# Mutating a minibinder against a DUF4145 domain-containing protein

The target is a DUF4145 domain-containing protein.

Target sequence: MKKKRILPPTFGGVEEGNVIWHRLDDIDFDELGFILSCHLIIEHYMDQFLMTGSDSKFGWDSAKLSFSQKMALISGLTFPDPYGFMPAVKHLNSVRNQFSHKLNKRLTEKDMLPIKYYLEQYVSYENKSWPVPTDFKDMLDLFTTITCSFFAGSIAARVKYEAGT

Starting binder: DREELREAVRELERMFRRAETEDELQRFEERASRVLDRIPSSETFRLLLRVFALLAEALGDLWFLRELRDDERRER

The two are predicted to dock like this:
């Protein structure tokens, strides 16, 4: 029988002058992989948005910007956020960074609350709203898809505008 | 019934892809709202996701075009 793959020991901190090693074996790889993938997918769309503007020549890709710096640039380009999704993206980045400190972290309702709030606002219309998924991965899927679709439309509009000028 | 909803969503996507003006995008949004009204809360997540994705894409396109018009004085 082949051995189950486990992670190398991780840094557990320093206690009483000793480095503590953790071999984490309570990791939800499916959840971890999904949130990391959503984060990467959003970053790719942000990259494409920054690269399609007339004010975004080759400088952005050579600068090796962080996720947070890309978000700051997008906010600075007067990219409106009529539904507040950029604060939810900032929150997702914060939650993703928490996994960097604790690989066996699990998503909680508190972690998801800003994303859930954004989705509830997005799916609401005057006297009607549609239910937001309660499953965290479905919530992330919906959020990521909506956020990236908004970027896709904005990218397409930029391309059309620049082609017409 | 469920196949009927899927065809309605495909027609919605075709309508979006043909839209070139703000008025056409607004009509798309109105049609999308009516399609959403027909999707029960028990419907498969993928169908719902598709409609909301189309709406978000249309909103990004529409908003960006409006901002470019409003900010024309900004430049060159």
């Amino acid at each position: 029988m082949k051995k189950k793959r486990i992670l190398p020991p991780t840094f557990g901190g320093v206690e009483e002058g000793n480095v503590i090693w953790h071999r984490l074996d309570d990791i939800d790889f499916d959840e971890l992989g999904f949130i990391l993938s959503c984060h990467l997918i959003i970053e790719h769309y942000m990259d494409q948005f920054l690269m399609t503007g007339s004010d975004s020549k080759f400088g952005w890709d050579s600068a090796k910007l962080s996720f947070s710096q890309k978000m700051a640039l997008i906010s600075g380009l007067t990219f409106p956020d009529p539904y507040g999704f950029m604060p939810a993206v900032k929150h997702l980045n914060s939650v993703r960074n928490q996994f960097s400190h604790k690989l066996n972290k699990r998503l909680t309702e508190k972690d998801m609350l800003p994303i859930k709030y954004y989705l509830e606002q997005y799916v609401s219309y005057e006297n009607k709203s549609w239910p937001v998924p309660t499953d965290f991965k479905d919530m992330l899927d919906l959020f990521t898809t909506i956020t990236c679709s908004f970027f896709a439309g904005s990218i397409a509009a930029r391309v059309k505008y620049e082609a017409g000028t | 019934d469920r196949e009927e909803l899927r065809e309605a969503v495909r027609e919605l996507e075709r309508m979006f892809r043909r839209a070139e003006t703000e008025d056409e995008l607004q009509r798309f949004e109105e049609r999308a709202s009516r399609v959403l009204d027909r999707i029960p809360s028990s419907e498969t997540f993928r169908l719902l996701l598709r409609v909301f994705a189309l709406l978000a894409e249309a909103l990004g396109d529409l908003w960006f075009l409006r901002e470019l018009r409003d900010d024309e004085r900004r430049e060159r």

Every structure and binding effect here is a computer prediction, and none has been measured.

## Variant 1: F45->L + E57->D

Both positions are on binder helix 3. F45 rests against the target's P133, D138 and L142, and E57 against its S149 and A152. With this pair under evaluation, the predicted result is a looser binder than the incumbent, which is the starting design.

The variant cannot be placed reliably on the target. Both side chains shrink and may no longer reach their partners, but their effects cannot be separated.

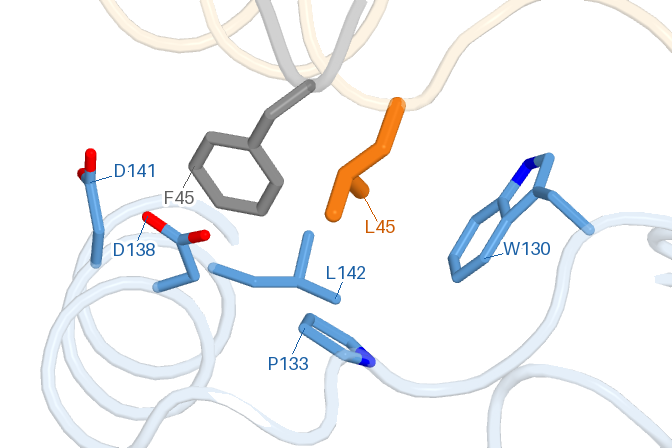
F45->L near target P133, D138 and L142, with the old side chain gray, the new one orange and target residues blue. Only one of the repeated predictions is pictured each time, with dashes for its possible hydrogen bonds; the text follows the consensus of the predictions, so the two can differ.

## Variant 2: F45->W + A56->L

F45 covers the target patch around P133. A56, also on helix 3, touches target I146 and S149 and has a backbone hydrogen bond to Y122. This pair goes down as a predicted regression from the incumbent.

No trustworthy binding mode emerges. Both side chains grow, so crowding at either site is plausible.

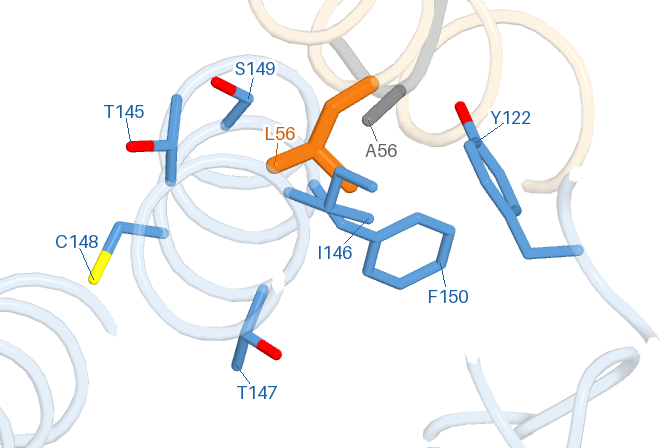
A56->L laid onto the earlier pose, near target Y122, I146 and S149.

## Variant 3: A19->G

A19 lies in a binder loop and has no lasting contact with the target. The mutant's computed classification is affinity-reducing.

Its placement is uncertain, and contacts do not explain the loss. Glycine may make the loop too flexible.

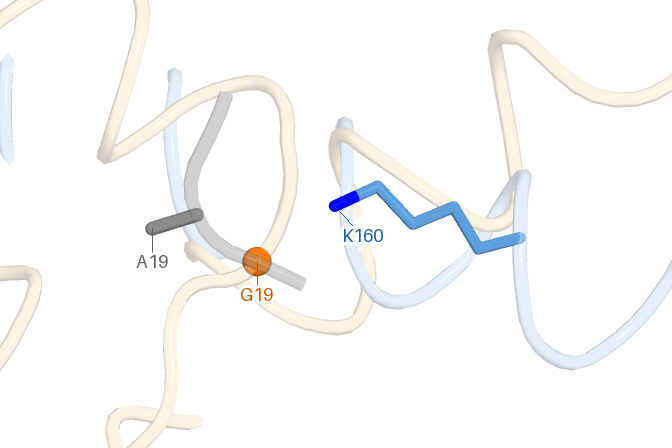
A19->G laid onto the earlier pose, with target K160.

## Variant 4: A56->V + R74->N

A56 sits against target I146 and S149, while R74, near the end of helix 3, has no regular partner. Evaluating the two mutations together gives a binder expected to hold more loosely than the incumbent.

The complex has no dependable arrangement. Branched valine is bulkier than alanine and less suited to a helix, though R74->N could also contribute.

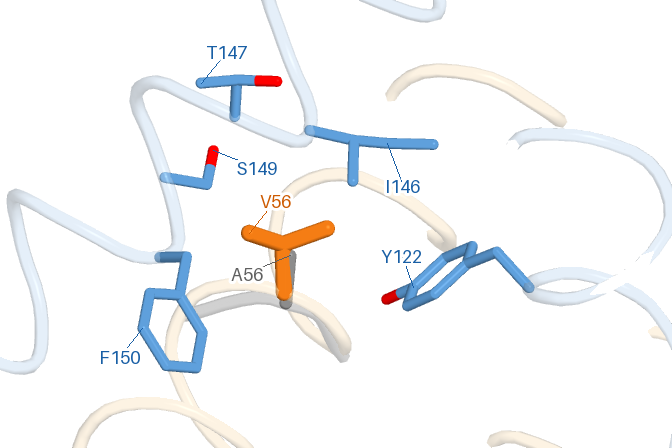
A56->V laid onto the earlier pose, near target I146, S149 and F150.

## Variant 5: D37->A + L68->R

D37 on helix 2 forms a salt bridge with target K128, and L68 on helix 3 leans on target Y161. The entry for this pair is a modelled step back from the incumbent.

Without a clear pose, the cause stays open. Alanine cannot form the salt bridge and arginine puts a charge at a hydrophobic contact, but neither change is tested alone here.

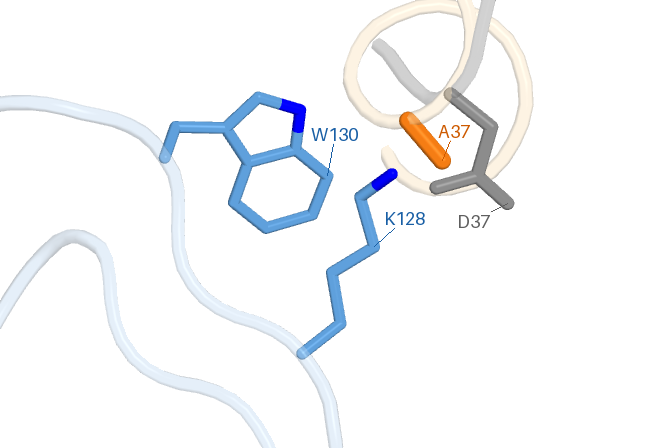
D37->A laid onto the earlier pose, near target K128 and W130.

## Variant 6: L59->A

L59, midway along helix 3, nestles against the target's Y83 and F150. Prediction classes this mutant as affinity-reducing.

It finds no convincing position on the target. Alanine is probably too short to cover the two aromatic rings that leucine reaches.

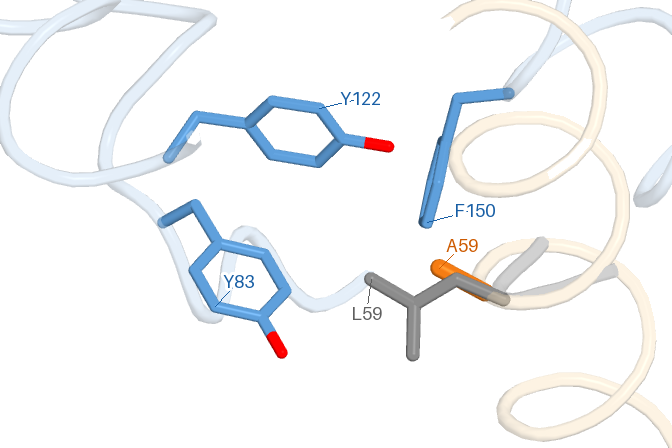
L59->A laid onto the earlier pose, near target Y83 and F150.

## Variant 7: P40->V

P40, in the loop between helices 2 and 3, makes no persistent target contact. It is valine that is tested here, and the result is a predicted looser binder than the incumbent.

The docking is unresolved. Proline restricts the backbone, so it may help set the angle between the helices.

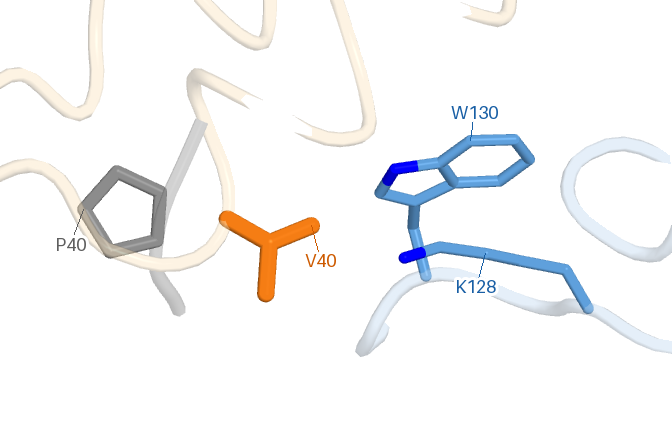
P40->V laid onto the earlier pose, near target K128 and W130.

## Variant 8: E57->Q + L68->R

E57 lies against target S149 and A152, and L68 against target Y161. The pair registers as a large predicted improvement on the incumbent, and both mutations are kept.

Q57 retains the S149 contact and R68 the Y161 contact. Binder D61 trades its salt bridge with target K160 for packing against A157, and binder W63 shifts from target P80 to F150. Neutral glutamine may be easier than glutamate to bury on this uncharged surface, but the credit belongs to the pair.

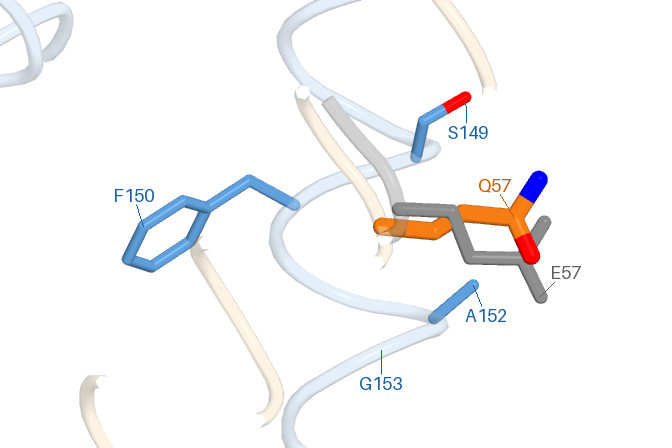
E57->Q near target S149, A152 and G153.

## Variant 9: D61->Q

D61 on helix 3 now touches target A157 and has no salt bridge. The mutant is classified as affinity-enhancing in the prediction and becomes the incumbent.

Q61 reaches target G153 as well as A157. These small residues offer nothing to offset a charge, which likely favors the longer, neutral side chain.

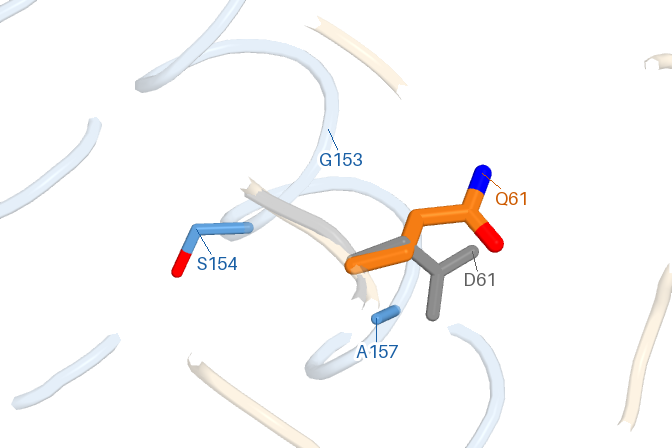
D61->Q near target G153, S154 and A157.

## Variant 10: P40->V

The binder's loop proline, still without a regular target partner, is replaced in the new background. The computed entry is a regression from the incumbent.

V40 touches target W130 and P131, and binder D37 gains a hydrogen bond to W130. However, binder F45 loses target L142 and binder L48 loses W130. The loop seems to gain its contacts at the expense of helix 3 packing.

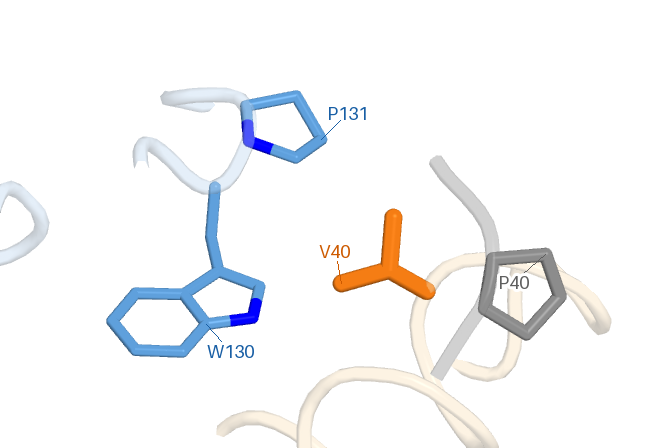
P40->V near target W130 and P131.

## Variant 11: L48->R + F64->V

On helix 3, L48 contacts target W130, and F64 spans target A157, R158 and Y161. With both replaced, the binder is predicted to be tighter than the incumbent and takes its place.

R48 still lies against W130, as arginine often does on aromatic rings. V64 contacts target S154, A157 and R158. Binder G60 gains a backbone hydrogen bond to S154, and binder R68 no longer sits close to the like charge of R158. The smaller valine may let the helix settle closer, although neither mutation is isolated.

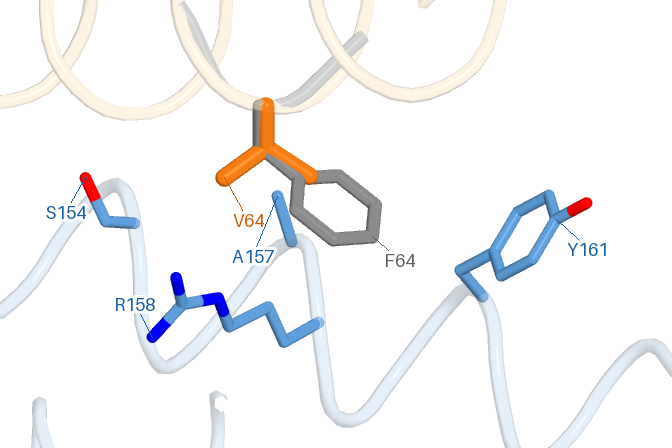
F64->V near target S154, A157, R158 and Y161.

## Variant 12: R48->L + A53->L

R48 rests on target W130, while A53 on the same helix only grazes target T145 and S149. This mutant's predicted class is strongly affinity-reducing.

L48 keeps W130 and L53 meets T145. Binder L36 gains target Y125, and binder D37 and I39 gain backbone hydrogen bonds to target K128. Meanwhile, binder F45 loses target D138, and binder L49 and F52 lose target L142. Bulk at 53 may tip the binder toward helix 2, though the reversion at 48 may also cost something.

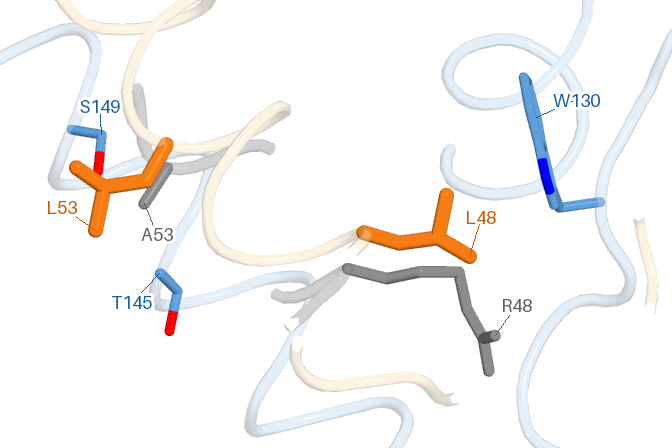
R48->L + A53->L near target W130, T145 and S149.

## Variant 13: Q57->Y + G60->Y

On helix 3, Q57 touches target S149 and G60 has its backbone hydrogen bond to target S154. Evaluating tyrosine at both gives a binder modelled as far looser than the incumbent.

No credible complex is found. Glycine lets helices approach closely, so a ring at 60 could wedge them apart, with Y57 possibly adding to the crowding.

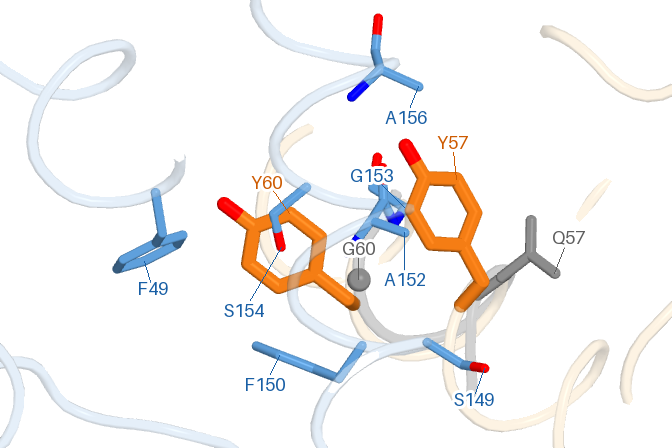
Q57->Y + G60->Y laid onto the earlier pose, near target S149, G153 and S154.

## Variant 14: A56->L

A56 fits against target I146 and S149, with a backbone hydrogen bond to Y122. Leucine here enters as a large predicted regression from the incumbent.

L56 still touches I146 and S149, but the hydrogen bonds from binder positions 52 and 56 to Y122 disappear, and binder F45 leaves target P133 and D138. A larger side chain apparently props the helix off the surface, which fits both earlier variants at 56.

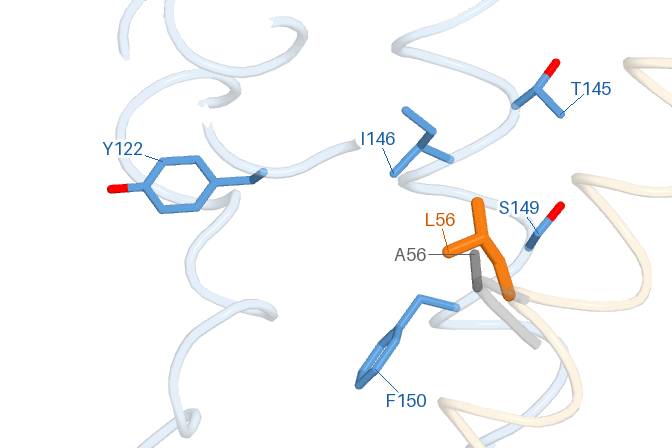
A56->L near target Y122, I146 and S149.

## Variant 15: A53->D + Q61->R

A53 skims target T145 and S149, and Q61 covers target G153 and A157. The computed classification is sharply affinity-reducing.

Neither new residue holds a target contact. Binder F52 and A56 lose their backbone hydrogen bonds to target Y122, and F52 also stops packing against it. Charges probably suit these neutral patches poorly, but either mutation could dominate.

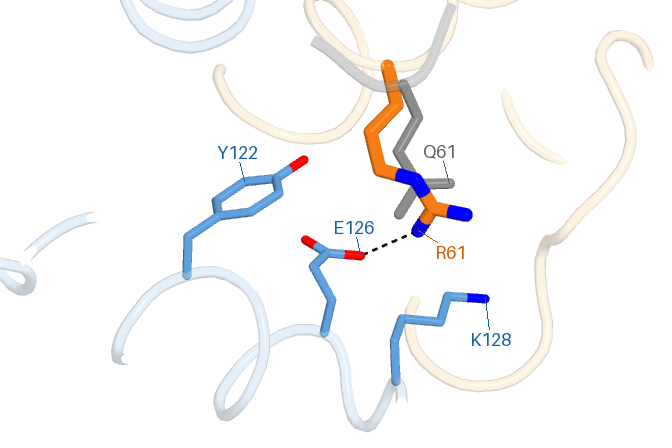
Q61->R with the old binder laid onto the new pose, showing target Y122, E126 and K128.

## Variant 16: D37->L + Q57->K

D37 on helix 2 by now has no stable target partner, and Q57 contacts target S149. When this pair is evaluated, the binder is expected to be much looser than the incumbent.

Its position on the target is poorly defined. Position 57 may prefer a neutral side chain, although an exposed leucine at 37 could also hurt.

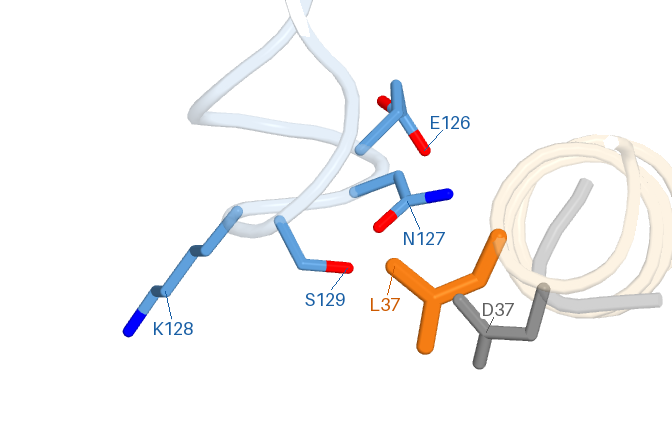
D37->L laid onto the earlier pose, near target N127 and K128.

## Variant 17: D37->A

The same unpartnered D37 now changes alone. The entry is a predicted improvement on the incumbent, and the mutation is kept.

A37 has no lasting contact either. Binder A56 gains target Y83, but binder F52 and A56 lose their backbone hydrogen bonds to target Y122, and binder R68 again nears target R158. These contacts do not readily explain the gain, though alanine may stabilize helix 2. In variant 5, this mutation had a salt bridge to break and came with L68->R, so context probably matters.

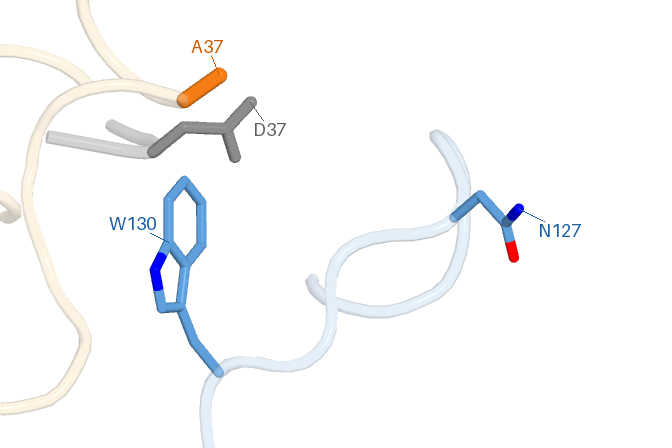
D37->A near target N127 and W130.

## Variant 18: R68->I

R68 lies against target Y161, close to the target's positively charged R158. The mutant is classed as roughly affinity-neutral in the prediction, so the incumbent stays.

I68 keeps the Y161 contact without the like-charge pairing. This suggests that the repulsion costs little and that either side chain can serve.

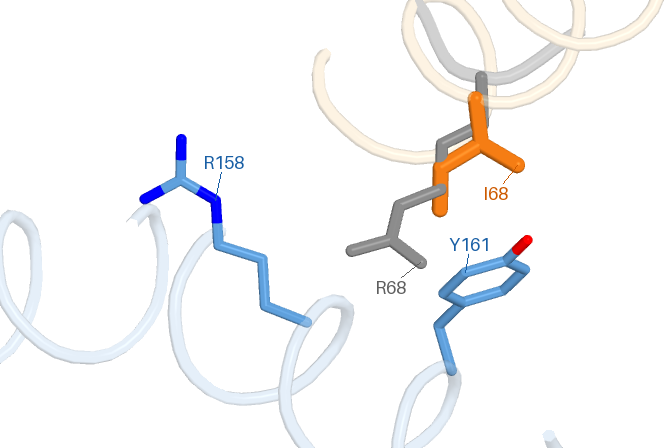
R68->I near target R158 and Y161.

## The final design and what the target wants

The best design is variant 17, which carries D37->A + L48->R + E57->Q + D61->Q + F64->V + L68->R. It has a confidently modelled interface and is predicted to bind far better than the start.

Final sequence: DREELREAVRELERMFRRAETEDELQRFEERASRVLARIPSSETFRLRLRVFALLAQALGQLWVLRERRDDERRER

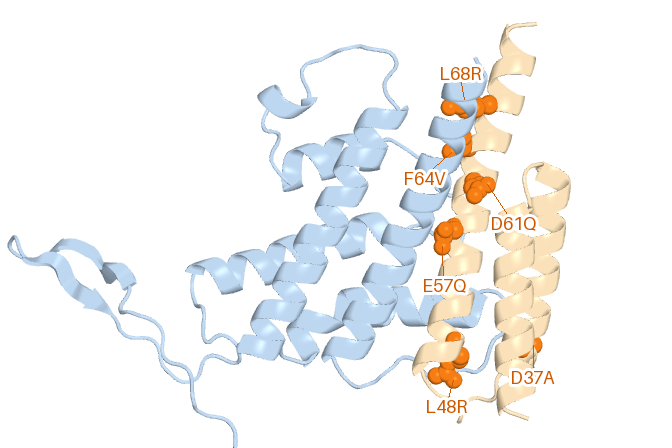
The final complex, with the target pale blue, the binder pale orange and side chains that differ from the start as orange spheres.

The predictions favor an interface carried by large hydrophobic side chains on binder helix 3. F45, L49 and F52 gather around target L142, with F52 also reaching the target's Y122 and W130. L59 covers target Y83 and F150. W63 sits among target F49, L77, F79, P80 and F150 and hydrogen bonds to the T78 backbone. Further polar links join binder S33 to target E126 and binder R46 to target D141.

Facing the target helix from T145 to A157, the predictions favor small or neutral binder residues: alanine at 53 and 56, glycine at 60, and glutamine at 57 and 61. Valine at 64 does well together with arginine at 48, and 68 accepts arginine or isoleucine. Off the contact face, they favor alanine at 19, proline at 40, and alanine at 37 once its salt bridge is gone.

They argue most directly against enlarging binder position 56 or trimming 59. On the evidence of paired mutations only, they also disfavor replacing F45, adding bulk at 53 or 60, and placing charge at 53 or 57. At 61, glutamine is preferred to aspartate, and arginine fares poorly in the one pairing tried.